The target was an ester cyclase from Pectobacterium, with the sequence: MNDNASLAAAFYQAFNANDHAAFDRLLAANWVNHPADPGQPNTPAGFKRAVAHTHAAFEGFHIDIEAVVAENDLVVCRIAMRGRHVGDFDRWKASGQQVRFSGMDMHRIEGGRISETWHFENFDGLKTEETA

The starting binder was a nanobody, numbered sequentially rather than by an antibody scheme: EVQLVESGGGLVKPGGSLRLSCAASGFTVSDYYMFWFRQAPGKEREFVSAIFTDGSTSYADSVKGRFTISRDNAKNSLYLQMNSLRAEDTAVYYCVTVILRGGKLNIYWGQGTLVTVSS

A model of the two together, with the target as the first chain:
Amino acid sequence: MNDNASLAAAFYQAFNANDHAAFDRLLAANWVNHPADPGQPNTPAGFKRAVAHTHAAFEGFHIDIEAVVAENDLVVCRIAMRGRHVGDFDRWKASGQQVRFSGMDMHRIEGGRISETWHFENFDGLKTEETA
Amino acid sequence: EVQLVESGGGLVKPGGSLRLSCAASGFTVSDYYMFWFRQAPGKEREFVSAIFTDGSTSYADSVKGRFTISRDNAKNSLYLQMNSLRAEDTAVYYCVTVILRGGKLNIYWGQGTLVTVSS
Repeated sequence: MNDNASLAAAFYQAFNANDHAAFDRLLAANWVNHPADPGQPNTPAGFKRAVAHTHAAFEGFHIDIEAVVAENDLVVCRIAMRGRHVGDFDRWKASGQQVRFSGMDMHRIEGGRISETWHFENFDGLKTEETA
Repeated sequence: EVQLVESGGGLVKPGGSLRLSCAASGFTVSDYYMFWFRQAPGKEREFVSAIFTDGSTSYADSVKGRFTISRDNAKNSLYLQMNSLRAEDTAVYYCVTVILRGGKLNIYWGQGTLVTVSS
């Protein structure tokens, strides 16, 4: 089954497992992220480091896919991310709390691999009274 | 009902400029991620530019430094300023958004506006 939605689902399975080798099969060598993860080059290697950092910042980190649409070479996923916020993440200081925040990713599929990703997160679930 | 209506396309010489507009209705532009995509004859659709809800922007490498995406929330409209146009920029340009309503995610495309860059 040549299903672009299944390829996108495999991307999140790899993210949840912190499976860097899986990203080598899933991402094109020239894959780019929009935007690049903070402090990392815009490459698959930079992305893998960002994935590892995410797992370090959120204990039990997990991405749930809440909705998917696939149209031609584009797959859009609405996602929810959850975990216990135990490490600093970008501007967000660790709260020690179980948190949930949302995102939306669009992936372009070329030759059976993800060649571009656009991602957007709503970080309101990380806000505290002190940071609001 | 979601609608996206592009305008501003036309014939322009290499090195020239055009400004594309996208009038949106049925949703508020600033609440959603907005994109420009384009499709040249015989080619796949390709990403041109995006503006995110926080106002940050992204561009395809082929247009960086030449194109500028913007929005006007009062007019509920999206824009693409295209400068230093090249023959390779000839394409139909589409305004695009993705909206989740009632648990269903949909990609909405405008009808497109043709840009022709020719001597």

All structures and effects on binding were computed, not measured.

The first mutant, F35W/V98L, altered two binder positions: F35 in CDR1, which lay against target M106 and W118, and V98 in CDR3, which met target V76 and M104. It was computed to be strongly unfavorable relative to the starting design, which remained the baseline. No reliable binding mode emerged. Both replacements added bulk and may have crowded the interface, although their effects were not separated.

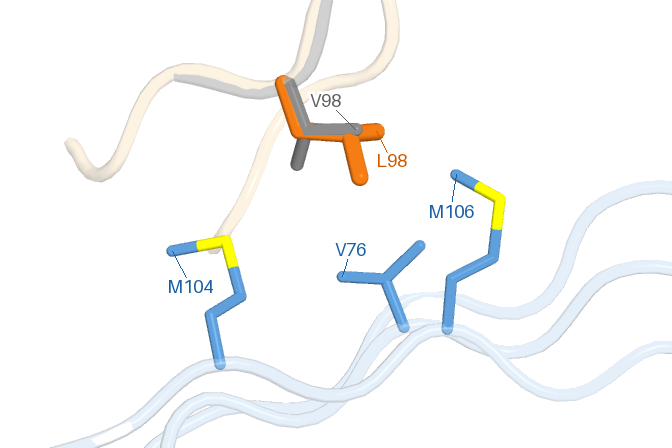
Binder V98L overlaid on the baseline pose near target V76, M104 and M106, with the old side chain gray, the new one orange and target residues blue. The close-ups each come from a single predicted structure, whose polar contacts are dashed; the text counts only contacts that most of the models share.

Y59S replaced a CDR2 tyrosine that only grazed target H34. The result was a large predicted loss, and the binder could not be placed with confidence. So marginal a contact did not explain the effect; the ring may instead have supported the nanobody's own structure.

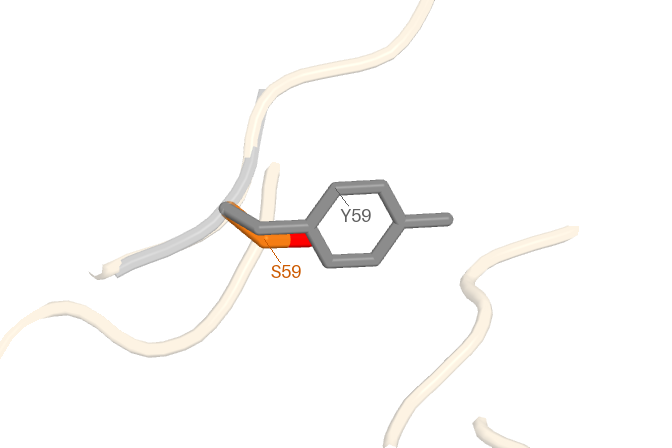
Binder Y59S overlaid on the baseline pose, with no target residue near enough to draw.

In V29I/L105Y, the original CDR1 valine had no stable target contact, whereas the CDR3 leucine sat among target A67, V68, V69, V76 and M104. The pair was computed to be highly unfavorable and gave no dependable complex. Tyrosine was plausibly too large or polar for this hydrophobic strand surface, though V29I could have contributed.

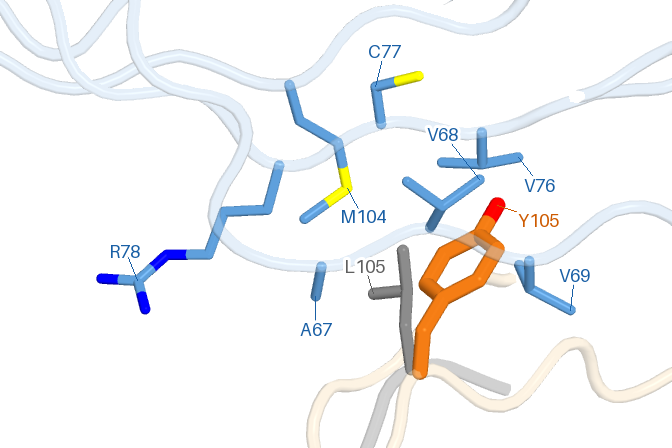
Binder L105Y overlaid on the baseline pose, among target residues including A67, V69, V76 and M104.

Y33W/L100F changed CDR1 Y33, which rested on target M104 and F120, and CDR3 L100, which touched target R78. This mutant produced a predicted gain and became the baseline. W33 kept both partners and added target G103, while F100 reached target A67 as well as R78. The broader rings probably covered more of the target surface, but neither could be credited alone.

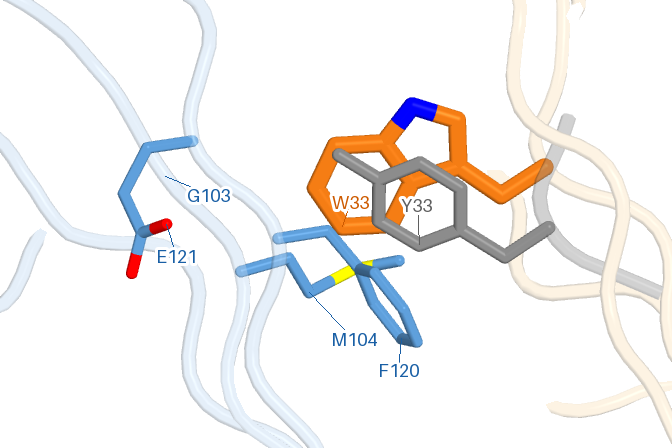
Binder Y33W with target G103, M104, F120 and E121.

F100L/I107V returned position 100 to leucine, removing the ring beside target A67 and R78, and shortened CDR3 I107, which had contacted target V69 and V76. A large predicted loss followed, with no well-defined pose. Since leucine at 100 had supported a pose in the starting design, the shorter residue at 107, or the combination, may have left CDR3 with too little nonpolar contact.

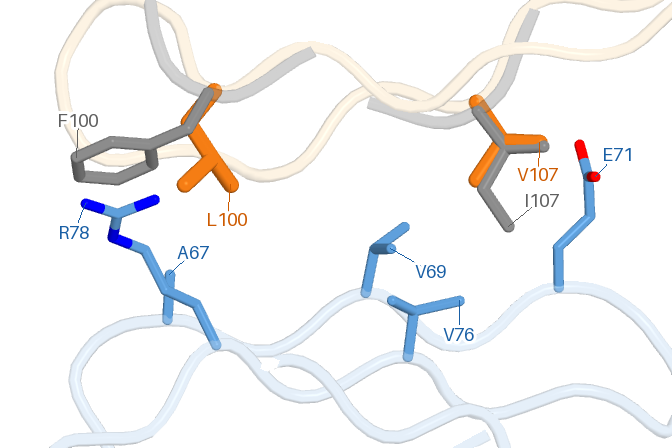
Binder F100L/I107V overlaid on the baseline pose, with target A67, V69, E71, V76 and R78.

F52L exchanged the CDR2 phenylalanine that leaned on target F120. It was computed to be markedly unfavorable. L52 no longer met F120 and only brushed target E121. Leucine preserved hydrophobicity, so the site appeared to depend on the reach or flat face of an aromatic ring.

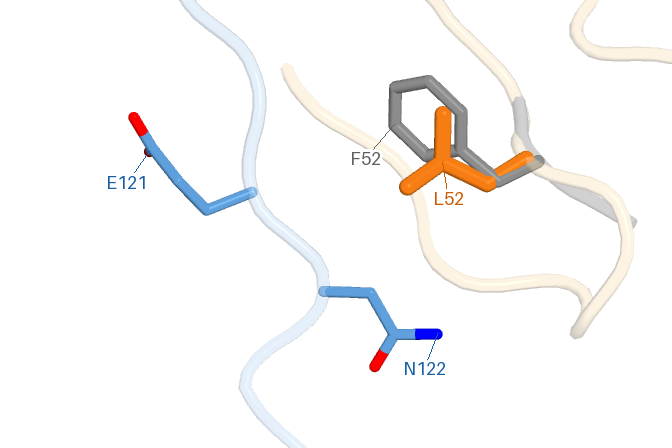
Binder F52L with target E121 and N122, the baseline binder overlaid on the mutant pose.

T53M/F100Y involved CDR2 T53, which had no persistent target partner, and F100, which lay on target A67 and R78. The combination was computed to be favorable and was carried forward. M53 reached target F120, and Y100 retained both contacts of the phenylalanine. Elsewhere, binder W33 gained target M106, and packing against target M104 shifted from binder V98 toward L105. Methionine's length may have helped enclose F120, and the tyrosine hydroxyl may have suited the polar surroundings of R78, but their shares were unresolved.

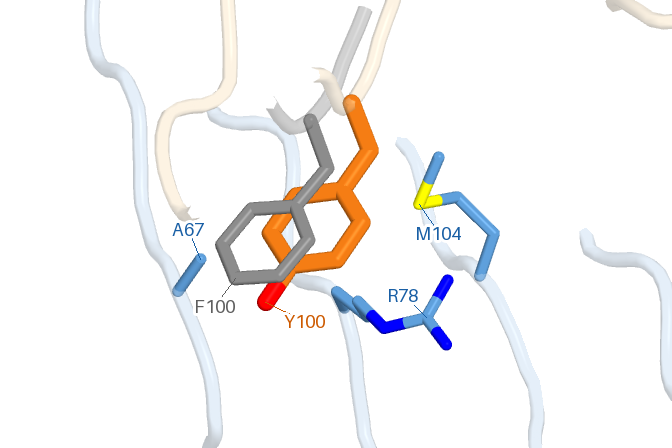
Binder F100Y with target A67, R78 and M104.

L105W acted on the leucine now surrounded by target A67, V68, V69, V76, C77 and M104. This single replacement caused a large predicted loss and left the binding orientation uncertain. The rigid indole probably could not fit a space that accommodated a compact, branched side chain.

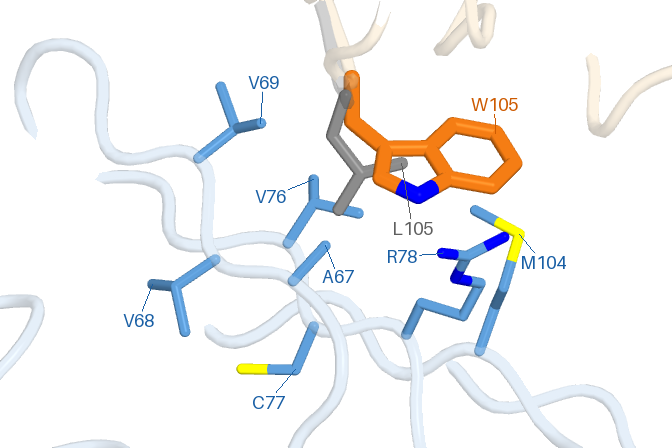
Binder L105W among target residues including A67, V69, V76 and M104.

L105W/I107E paired the same replacement with a change to I107, then adjacent to target V69, E71 and V76. It too was computed to be strongly unfavorable, without a credible pose. Glutamate would have put a negative charge near two valines and an acidic residue, but tryptophan had already produced a large loss alone, so any added cost was unknown.

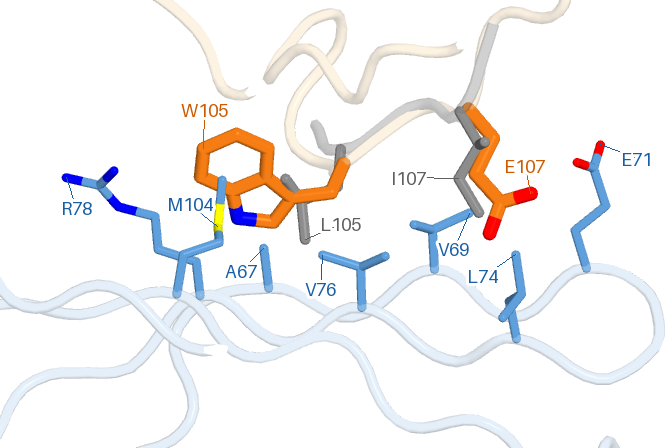
Binder L105W/I107E overlaid on the baseline pose, near target residues including V69, E71, V76 and M104.

S58Y replaced a CDR2 serine that was hydrogen-bonded to target H34. The mutant showed a predicted gain and was adopted as the baseline. Y58 lay against target H34 and the neighboring loop residue P35. Aromatic rings pack well with histidine and proline, and this wider contact apparently outweighed the lost hydrogen bond.

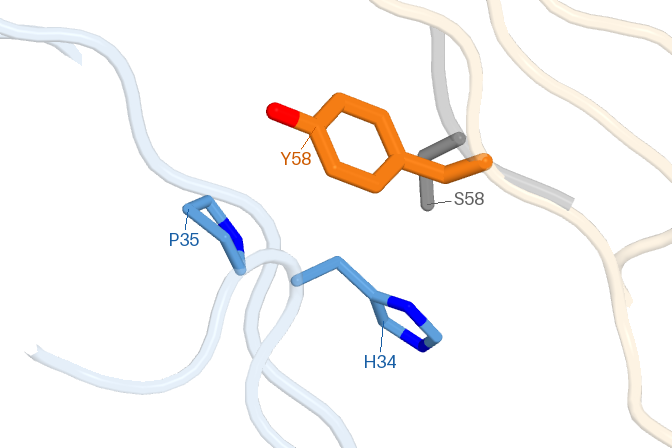
Binder S58Y with target H34 and P35.

D54I altered the CDR2 aspartate that by now bordered target F120. It was computed to be highly unfavorable. I54 made no lasting target contact, binder W33 lost target W118, and binder F47 lost target H34. These more distant changes suggested that aspartate helped shape the CDR2 turn, a role that β-branched isoleucine tends to fill poorly.

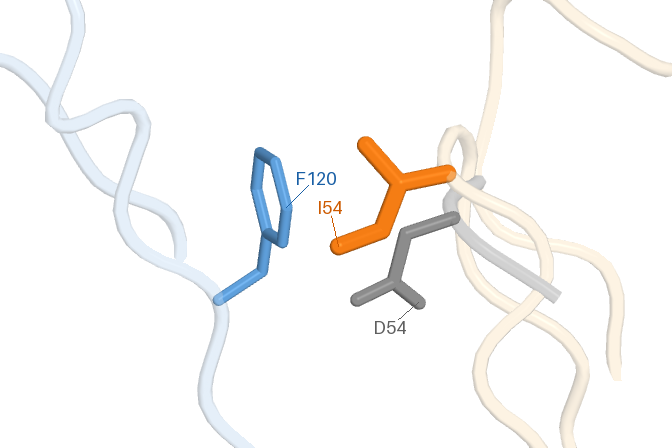
Binder D54I with target F120.

F52L/L105V changed both the ring contacting target F120 and the leucine spanning target A67 to V69, V76 to R78 and M104. The predicted loss was large. L52 only skimmed target H119, and binder D54 parted from F120. V105 kept target A67 to V69 and V76 but lost C77, R78 and M104. Valine seemed too short to span the patch, although F52L alone could have accounted for the outcome.

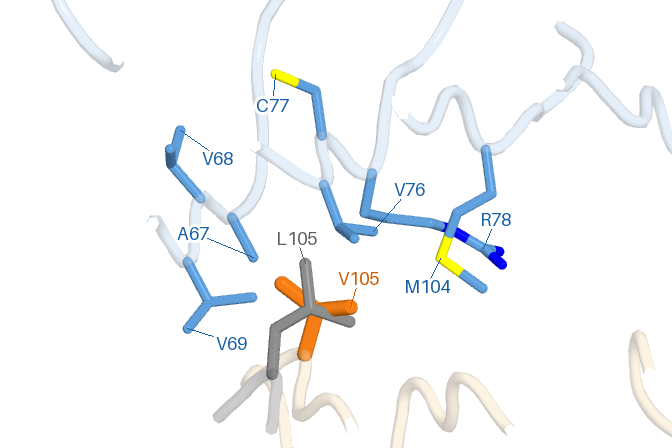
Binder L105V among target residues including A67, V69, V76, R78 and M104.

M53V replaced the methionine lying against target F120 and was computed to be strongly unfavorable. V53 had no stable partner on the target, and binder W33 lost target M106. Like the original threonine, valine is short and β-branched, which suggested that reach mattered more here than hydrophobicity alone.

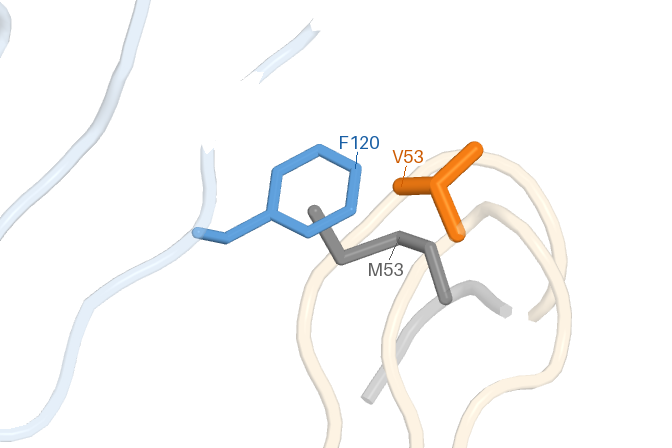
Binder M53V with target F120.

F35V/N106V changed F35, which contacted target M106 and W118, and CDR3 N106, which was at the edge of contact with target V69. The mutant gave a predicted loss. Neither valine engaged the target consistently, and binder W33 lost target D105. Removal of the F35 ring was the likelier cause, though it was not tested alone.

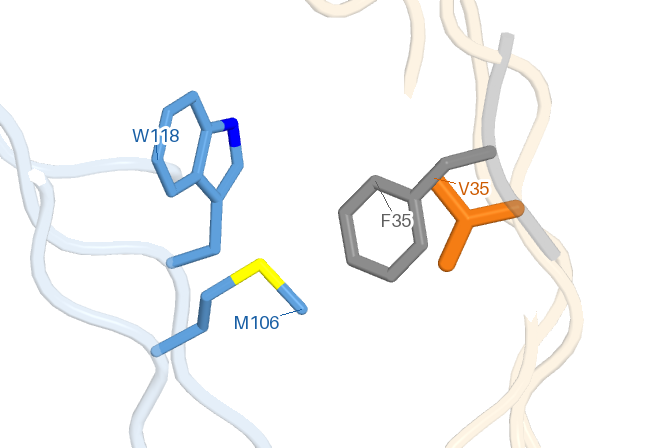
Binder F35V with target M106 and W118.

Y100L/L105Y swapped two CDR3 side chains, the tyrosine on target A67 and R78 and the leucine in the patch around target V69, V76 and M104. This was computed to be markedly unfavorable. L100 scarcely reached R78, and Y105 retained only A67. The loop's composition was unchanged, so the placement of its aromatic and aliphatic groups appeared to matter.

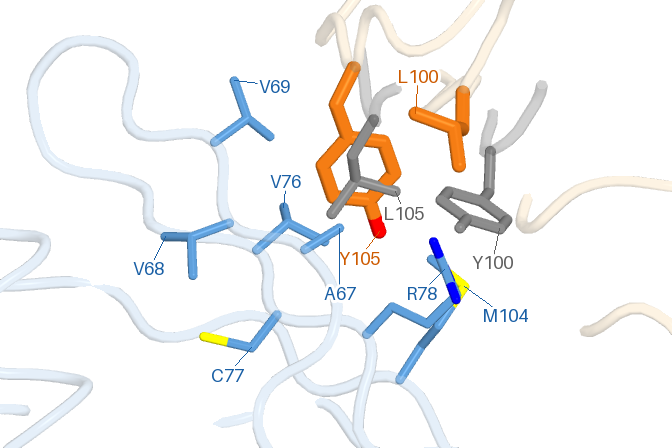
Binder Y100L/L105Y among target residues including A67, V69, V76, R78 and M104.

L105Y alone replaced the leucine in that same patch while leaving binder Y100 intact. It brought a large predicted loss, and no trustworthy pose was obtained. Tyrosine at 105 was therefore sufficient to disrupt the modelled interface, probably because its ring and hydroxyl fitted poorly among the nonpolar side chains.

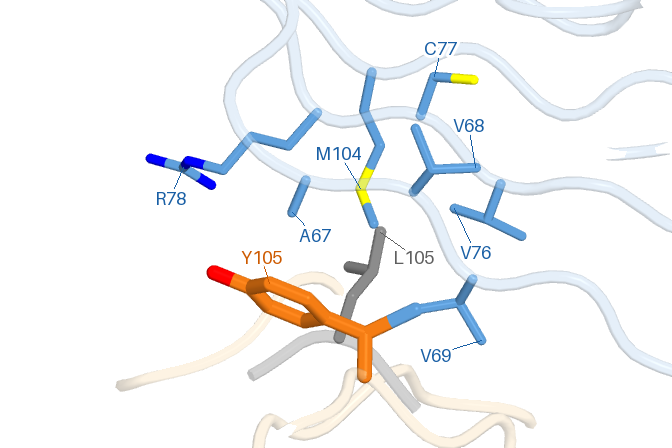
Binder L105Y with target A67 to V69, V76 to R78 and M104.

The best design overall carried Y33W/T53M/S58Y/L100Y. It showed a large predicted gain over the start, and its interface was modelled with confidence. Its sequence was: EVQLVESGGGLVKPGGSLRLSCAASGFTVSDYWMFWFRQAPGKEREFVSAIFMDGSTYYADSVKGRFTISRDNAKNSLYLQMNSLRAEDTAVYYCVTVIYRGGKLNIYWGQGTLVTVSS

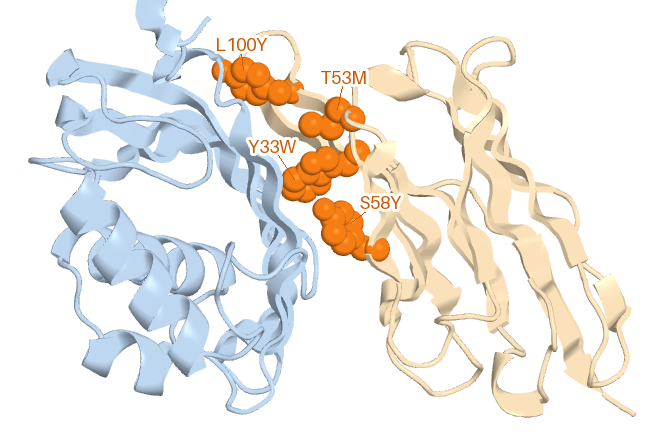
The final complex, with the target pale blue, the binder pale orange and side chains that differ from the start as orange spheres.

Overall, the predictions favored a binder that covered the target's largely hydrophobic strands with closely fitted side chains. Aromatic residues carried much of the interface: binder W33 over target M104 to M106 and W118 to F120, F35 on target M106 and W118, Y58 on target H34 and P35, and Y100 on target A67 and R78, although W33 and Y100 were each introduced alongside another replacement. Around target F120, the preferred binder residues were an aromatic ring at 52, a long, flexible methionine at 53 and aspartate at 54. The patch around target V69 and V76 suited aliphatic residues, above all binder L105, accompanied by V98 and I107.

Framework contacts, which were never varied, completed the modelled site. Binder F37 and F47 both met target W118, R45 made a backbone hydrogen bond with target R108, and W109 was hydrogen-bonded to target E71; binder E44 lay near the like charge of target D73, with untested effect. The predictions argued against large aromatics at binder position 105, leucine at 52, β-branched residues at 53 or 54, and trimming Y59 despite its minimal contact. On the weaker evidence of paired replacements, they also disfavored resizing F35, enlarging V98, and shortening or charging I107.